Side-chain replacements in a minibinder against SecB

The target was the protein-export protein SecB from Pseudomonadota: MSEEQGASGEQPVFALERVYVKDVSFESPNVPDVFTWQGQPQVNVELGTQGRVVSDQGHVESVLTVTVRSTHEDRTVFIAEVQQAGLFRVSGVPDEQLEQLMGINCPTILFPYAREAISNMVTHGGFQQLLLDPVNFQALYEQSRQQQAGEAGEH

The starting design was an 80-residue minibinder: QELFYVFAFARPLSPDRILITVVASNDRGQNAEARVVVTRDGGRITYRIESVRLADSAEVNALLRAAVDREIREAERALQ

In silico complex, binder last:
Amino acid sequence: MSEEQGASGEQPVFALERVYVKDVSFESPNVPDVFTWQGQPQVNVELGTQGRVVSDQGHVESVLTVTVRSTHEDRTVFIAEVQQAGLFRVSGVPDEQLEQLMGINCPTILFPYAREAISNMVTHGGFQQLLLDPVNFQALYEQSRQQQAGEAGEH
Amino acid sequence: QELFYVFAFARPLSPDRILITVVASNDRGQNAEARVVVTRDGGRITYRIESVRLADSAEVNALLRAAVDREIREAERALQ
């Protein structure tokens, strides 16, 4: 059990307060012909995460954008996108830790919601259900930071 | 089946300057990065690319460019 000393202004906070969708879109420009096509489509997934401060009281919005493009022989089967957002309360953490929360923890929390939104859109489009594979945001974040050669040297 | 990843983080350097860091990657370990500073100087907003490292992947590089452009627009809006 950790012991708190009661320094009230120094207690770290990281809490999810609200989950919401900022935008969804689905298109399948080649229906109904697409349902007659033979062979496995290629699926490309794009993940984007973006954070911004929204109050002086520690509110931060994190937006996870998931875009799925399914193509067959360079023809669009469908495109599905969601901007999955969360309002977090973050205080009492140093700036470096805030970046890690935005790059790792927030998108990790939001991803299951975005996965469900994508799956529902694809099913409503008349296609076989698509469940996105789990994503290791920690690994993606850490890999991206490992290649910032010279970050410490030239400021 | 391919996975692409973009991370963007905008950090204030001062009331009139924002540092944007964008990284883009694929599931084959090909990564690209850009750092951009957006500055308000009086009524004029300018930006400077501080560094760019491109991947050996046209698709990753296109994702980086799109994300940098989006982040610059957002930073300009925030500085007005």

The site combined a SecB strand, Gln42 to Val53, with helical surfaces around Glu99 and Ser144. The binder's first strand paired with the target strand through backbone hydrogen bonds and laid Leu3, Tyr5, Phe7 and Phe9 against SecB. Binder Val23 lay on target Ser144, and binder Glu71 hydrogen-bonded to target Gln50.

All structures and outcomes here were computed predictions, untested by experiment. Each variant was compared with the reference, meaning the best design up to that point, and every replacement was in the binder.

1. The p.Asn31Asp replacement reduced predicted affinity for SecB. Asn31, on the binder's third strand, had only grazed target Gln143 and Gln147. Aspartate made no lasting contact, and the binder adopted a different pose. Since the two side chains are similar in shape, the added negative charge was a plausible cause.

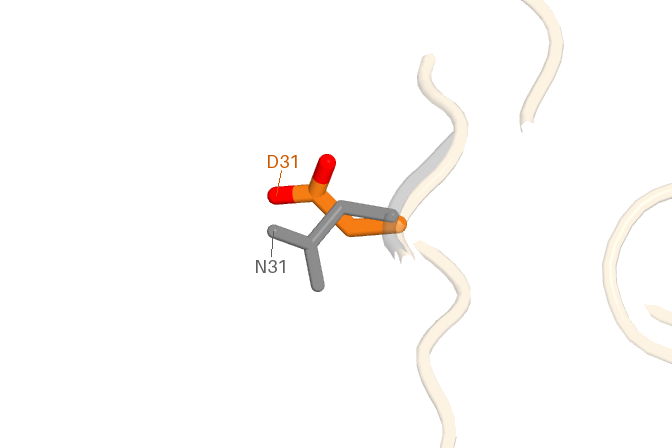
Close-up of p.Asn31Asp with the old binder laid onto the new pose, the old side chain gray and the new orange; target residues, otherwise blue, are too distant to be drawn. Dashes in these pictures mark polar contacts in a single prediction; the text goes by what most predictions agree on, which may be fewer bonds.

2. Following p.Glu71Pro, the modelled complex was less stable. Glu71, in the binder's helix, had rested against target Gln50 and hydrogen-bonded to it. Proline kept neither contact, the pose shifted, and binder Arg53 lost its packing against target Gln147. Lacking a backbone NH, proline may also have disturbed the helix.

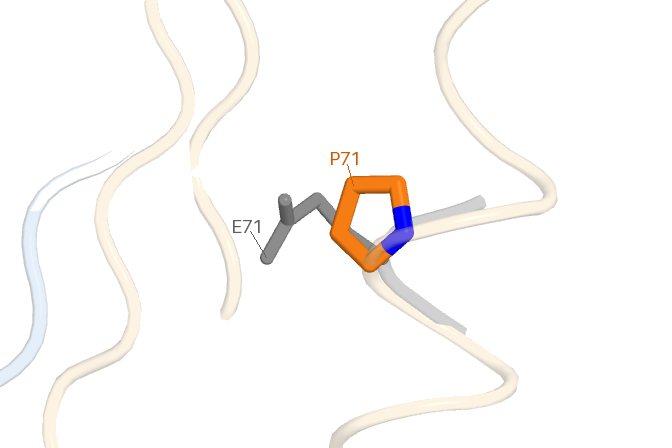
The p.Glu71Pro replacement, old binder laid onto the new pose, with no target residue near enough to draw.

3. The p.Arg70Glu variant was set against the reference, and its predicted binding was judged far worse. Arg70, also in the helix, had only brushed target Gln50, yet with glutamate the binder could not be placed reliably. That faint contact did not explain the loss; charge reversal may have upset the binder's own structure or its approach to SecB.

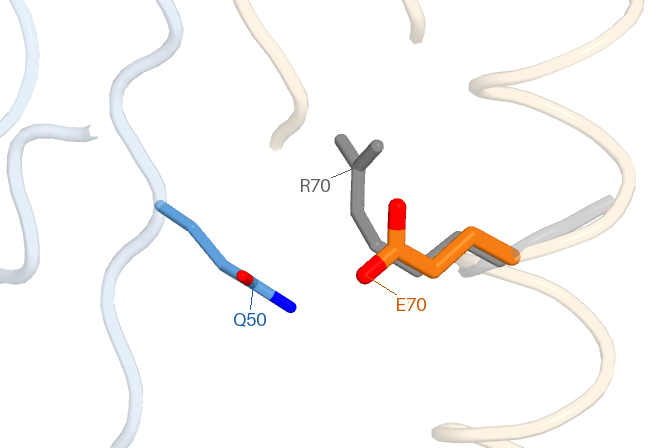
The p.Arg70Glu variant laid onto the earlier pose, with target Gln50.

4. Relative to the reference, p.Phe4Leu made the computed interaction stronger, and it was carried forward. Both residues, on the first strand, formed backbone hydrogen bonds with target Val45 and Leu47 and lay against Glu46. The unchanged contacts did not account for the gain, but an aromatic ring was evidently unnecessary here.

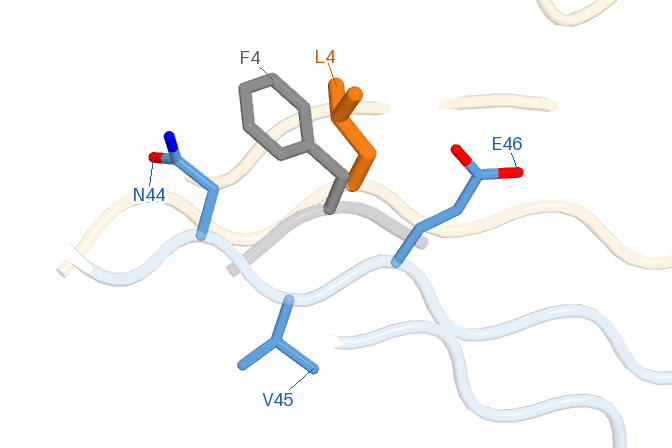
The p.Phe4Leu replacement beside target Asn44, Val45 and Glu46.

5. According to the structural model, p.Leu3Tyr greatly decreased binding. Leu3 had nestled against target Val45 and Leu47, whereas tyrosine merely skimmed target Val43, Val45, Leu130 and Asp133. The pose shifted, costing binder Arg53 its packing against target Gln147 and binder Glu74 a hydrogen bond to target Gln50. The larger, hydroxyl-bearing ring probably fitted this aliphatic patch poorly.

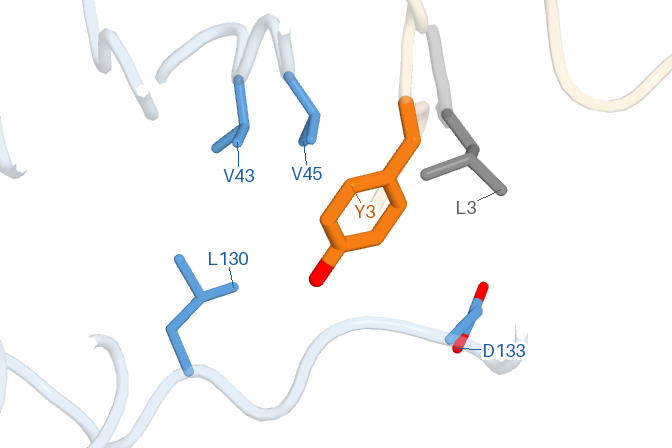
The p.Leu3Tyr replacement, old binder laid onto the new pose, with target Val43, Val45, Leu130 and Asp133.

6. Grafting p.Val23Arg onto the reference improved its predicted grip, and this variant became the new reference. Valine, on the second strand, had contacted only target Ser144. Arginine kept that contact, lay along target Arg145 and formed a salt bridge with target Glu99. Its reach and charge apparently outweighed the nearby positive charge of Arg145. Among other adjustments, binder Arg70 settled against target Gln50, and binder Arg35 no longer sat close to target Arg145.

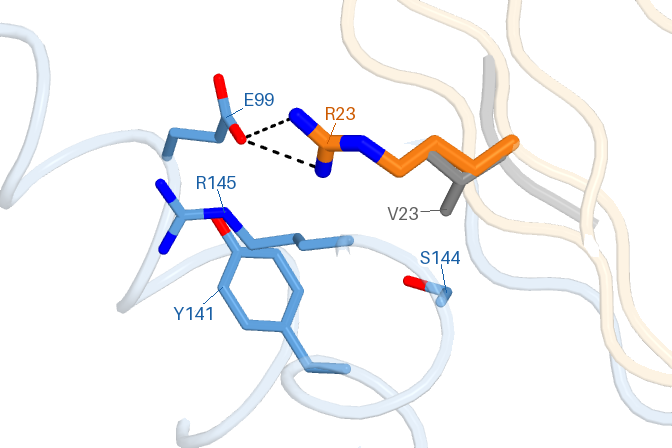
The p.Val23Arg replacement with target Glu99, Tyr141, Ser144 and Arg145.

7. The p.Arg23Trp replacement sharply reduced expected affinity. Tryptophan touched target Glu99 and Ser144 but gave up the salt bridge and the contact with target Arg145. A rigid, uncharged ring seemed a poor match for this polar patch, and a new hydrogen bond from binder Arg70 to target Gln50 did not compensate.

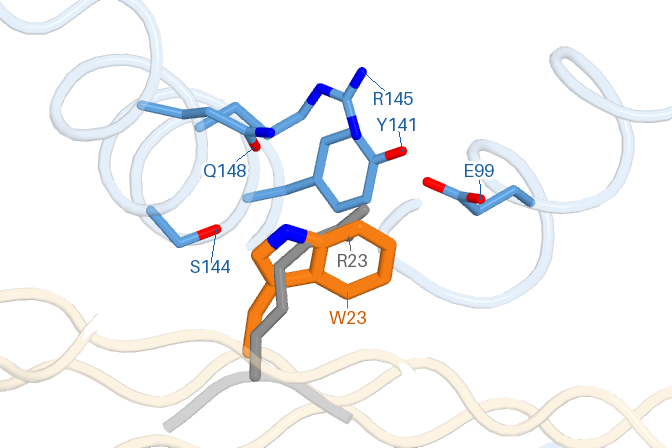
The p.Arg23Trp replacement with target Glu99, Tyr141, Ser144, Arg145 and Gln148.

8. With p.Arg23His, the complex was predicted to be less stable. Histidine still lay against target Ser144 and Arg145, even hydrogen-bonding to the latter, but the salt bridge to target Glu99 disappeared. Shorter and mostly neutral, it presumably could not span the patch as arginine had.

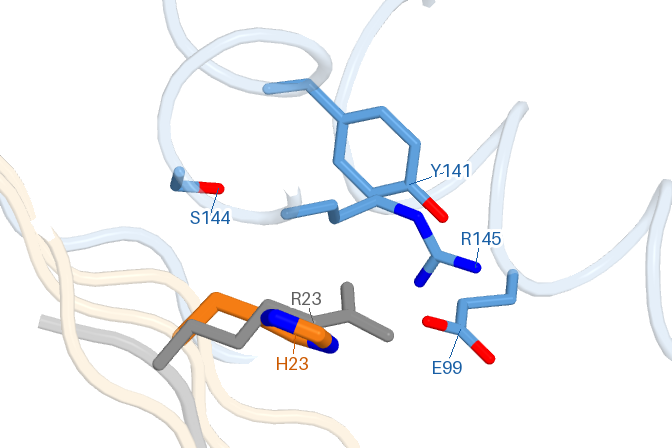
The p.Arg23His replacement with target Glu99, Tyr141, Ser144 and Arg145.

9. The p.Tyr5Phe + p.Phe9Leu variant was compared with the reference, and its computed binding was worse. Phe5 kept target Leu140 and Ser144, lost Tyr141, and gained Leu47, Thr49 and Phe137. Leu9 kept target Gly51, Glu99 and Met102 but no longer reached Leu98. Either the missing hydroxyl or the smaller side chain at position 9 could have been responsible, since the two changed together.

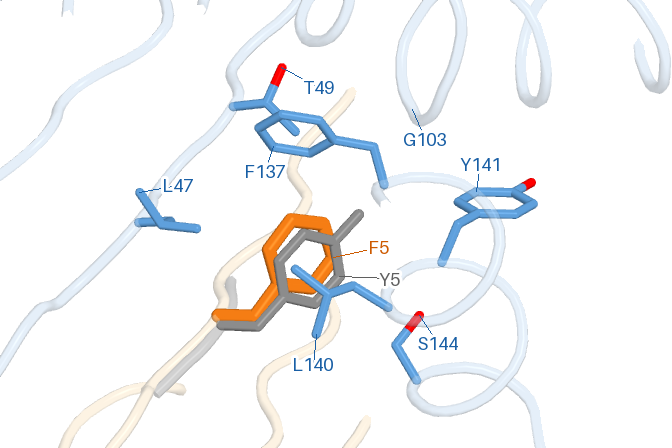
The p.Tyr5Phe replacement among target Leu47, Thr49, Phe137, Leu140, Tyr141 and Ser144.

10. Relative to the reference, p.Glu2Arg made the modelled interaction neither stronger nor weaker, and the reference stood. In the binder's N-terminal loop, Glu2 had made backbone hydrogen bonds with target Asn44 and Val45; arginine paired with target Val43 and Val45 and leaned on Asn44. Reliance on the backbone may explain why charge reversal was tolerated.

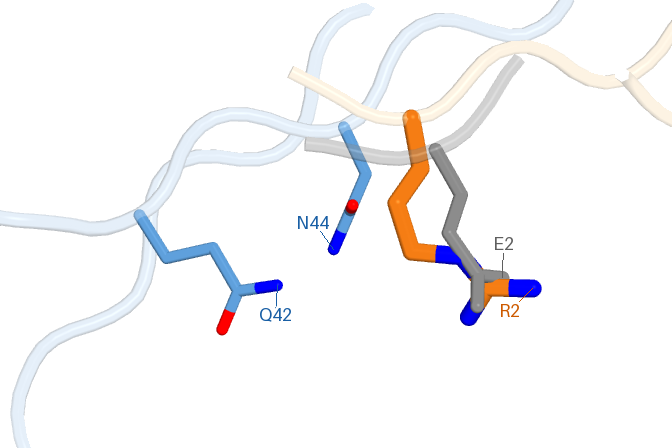
The p.Glu2Arg replacement near target Gln42 and Asn44.

11. In the structural model, p.Arg23Gly decreased binding. Without a side chain, the position lost its salt bridge to target Glu99 and scarcely reached Ser144 and Arg145. Binder Tyr5 and Phe7 gained contacts with target Thr49, but these did not offset the loss, again suggesting that arginine's reach mattered.

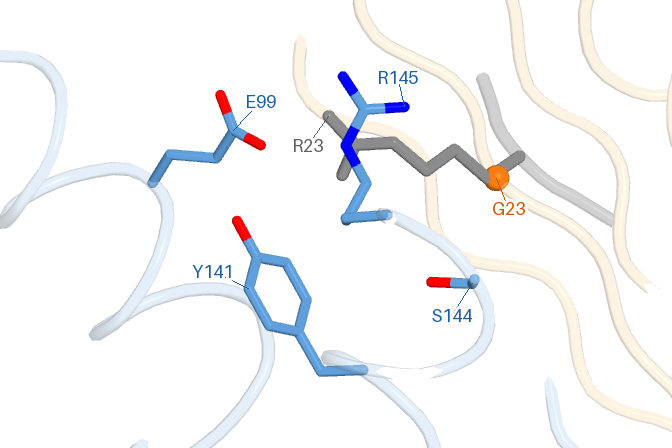
The p.Arg23Gly replacement with target Glu99, Tyr141, Ser144 and Arg145.

12. Introducing p.Glu71Gln left the predicted grip essentially unchanged, and it was not retained. Glutamine preserved the hydrogen bond to target Gln50, although binder Arg70 stopped resting against that residue. Taken with the proline result, this suggested that position 71 suited a helix-compatible hydrogen-bonding residue, charged or not.

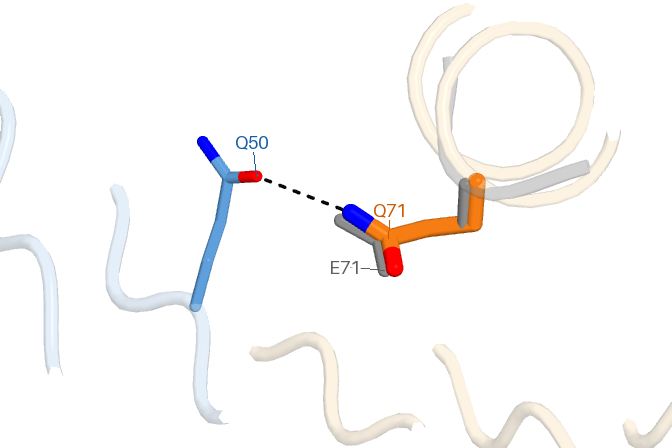
The p.Glu71Gln replacement beside target Gln50.

13. The p.Phe9Tyr replacement was about neutral for predicted affinity, so Phe9 stayed. Both rings covered target Gly51, Leu98, Glu99 and Met102, where strand meets helix. The hydroxyl appeared to be accommodated without adding a useful interaction.

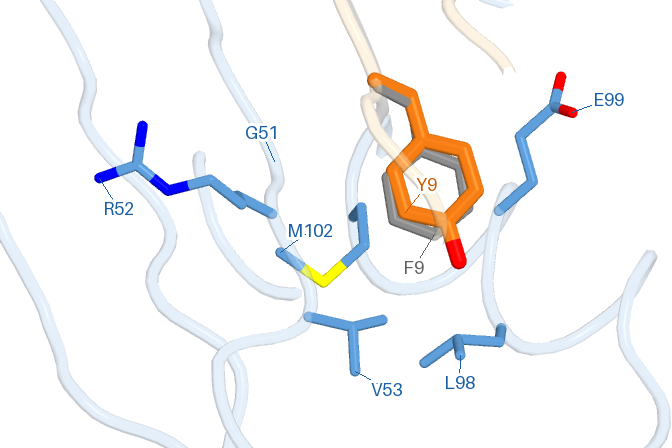
The p.Phe9Tyr replacement among target Gly51, Arg52, Val53, Leu98, Glu99 and Met102.

14. Following p.Phe7Tyr + p.Glu74Gln, the computed complex was about equally stable, and neither was kept. Tyr7 retained the packing against target Met102, Gly103 and Tyr141, added Thr49, and hydrogen-bonded to the backbone of Glu99. Binder position 74 traded a marginal contact with target Gln50 for one with Arg52. Binder Arg23 lost its salt bridge to target Glu99, so gains and losses may have cancelled.

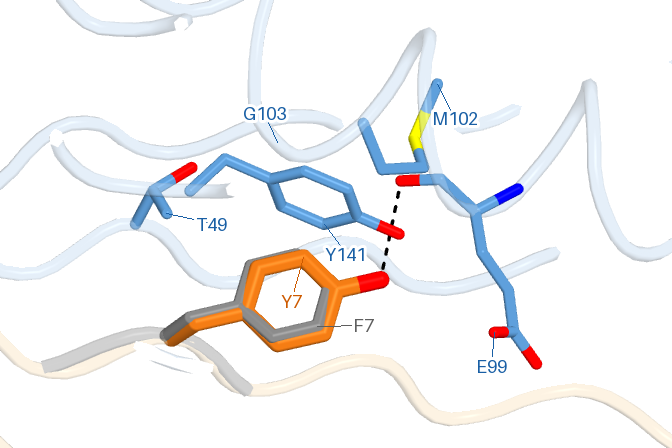
The p.Phe7Tyr replacement among target Thr49, Glu99, Met102, Gly103 and Tyr141.

15. When the p.Phe9Thr variant was weighed against the reference, its predicted binding was judged worse. Threonine held on to target Met102 but lost Gly51, Leu98 and Glu99, while binder Tyr5 came away from target Tyr141. Despite new contacts elsewhere, a small polar side chain seemed unable to replace the ring's broad surface.

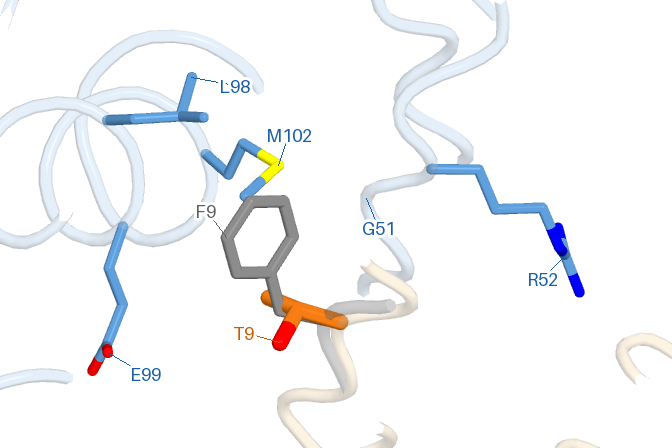
The p.Phe9Thr replacement with target Gly51, Arg52, Leu98, Glu99 and Met102.

16. Relative to the reference, p.Gln1Ser + p.Glu2Arg made the predicted interaction stronger, and both were carried forward. Gln1 had made backbone hydrogen bonds with target Val43 and Asn44, whereas serine hardly met Asn44. Arg2 kept the pairing with target Val45 but not the bond to Asn44. These sparser contacts did not explain the gain. Because p.Glu2Arg alone had been neutral, the benefit probably came from Ser1 or from the combination.

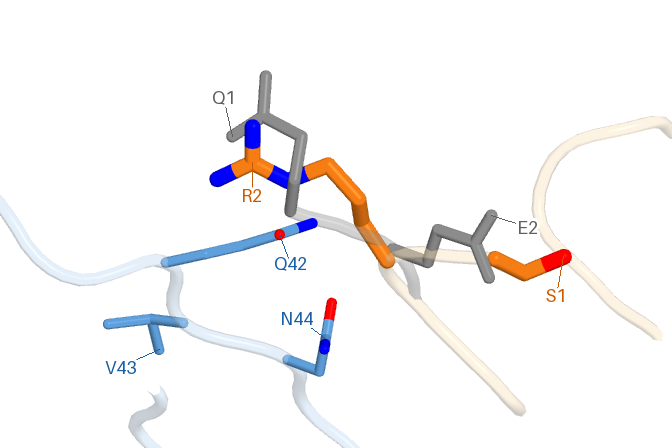
The p.Gln1Ser + p.Glu2Arg replacements near target Gln42, Val43 and Asn44.

17. According to the model, p.Asn31Ser left binding largely unaffected, and Asn31 remained. Asparagine had hydrogen-bonded to the backbone of target Gln143; serine bonded instead to that of Gln146 and touched Ser144. One neutral polar residue apparently stood in for another, as charged aspartate had not.

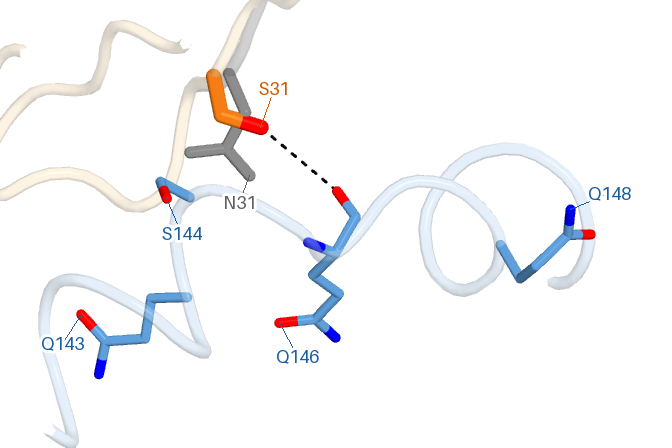
The p.Asn31Ser replacement near target Gln143, Ser144, Gln146 and Gln148.

The best design overall carried p.Gln1Ser + p.Glu2Arg + p.Phe4Leu + p.Val23Arg. Its interface was modelled with confidence, and it was predicted to bind far better than the start.

Its sequence was: SRLLYVFAFARPLSPDRILITVRASNDRGQNAEARVVVTRDGGRITYRIESVRLADSAEVNALLRAAVDREIREAERALQ

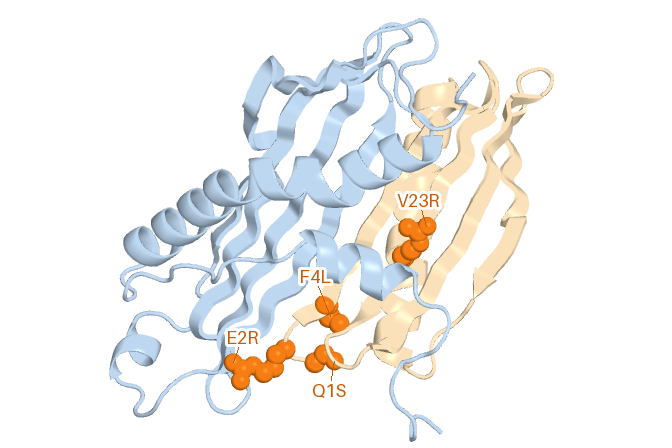
The final complex, with SecB pale blue, the binder pale orange and side chains that differ from the start as orange spheres.

The predictions favored a binder whose residues 2 to 10 paired, backbone to backbone, with SecB from Val45 to Val53. Along that stretch they preferred leucine at binder positions 3 and 4, and phenylalanine or tyrosine at 9 to cover target Leu98 and Met102. Aromatic rings at binder positions 5 and 7 met the target helices, although nothing nonaromatic was tried there. Ser1 and Arg2 were favored as a pair.

Beyond that stretch, the predictions favored arginine at binder position 23, within reach of target Glu99, along with a neutral polar residue at 31, arginine at 70, and glutamate or glutamine at 71 facing target Gln50. They weighed most heavily against tyrosine at 3, tryptophan at 23 and glutamate at 70, and also disfavored threonine at 9, shorter residues at 23, aspartate at 31 and proline at 71.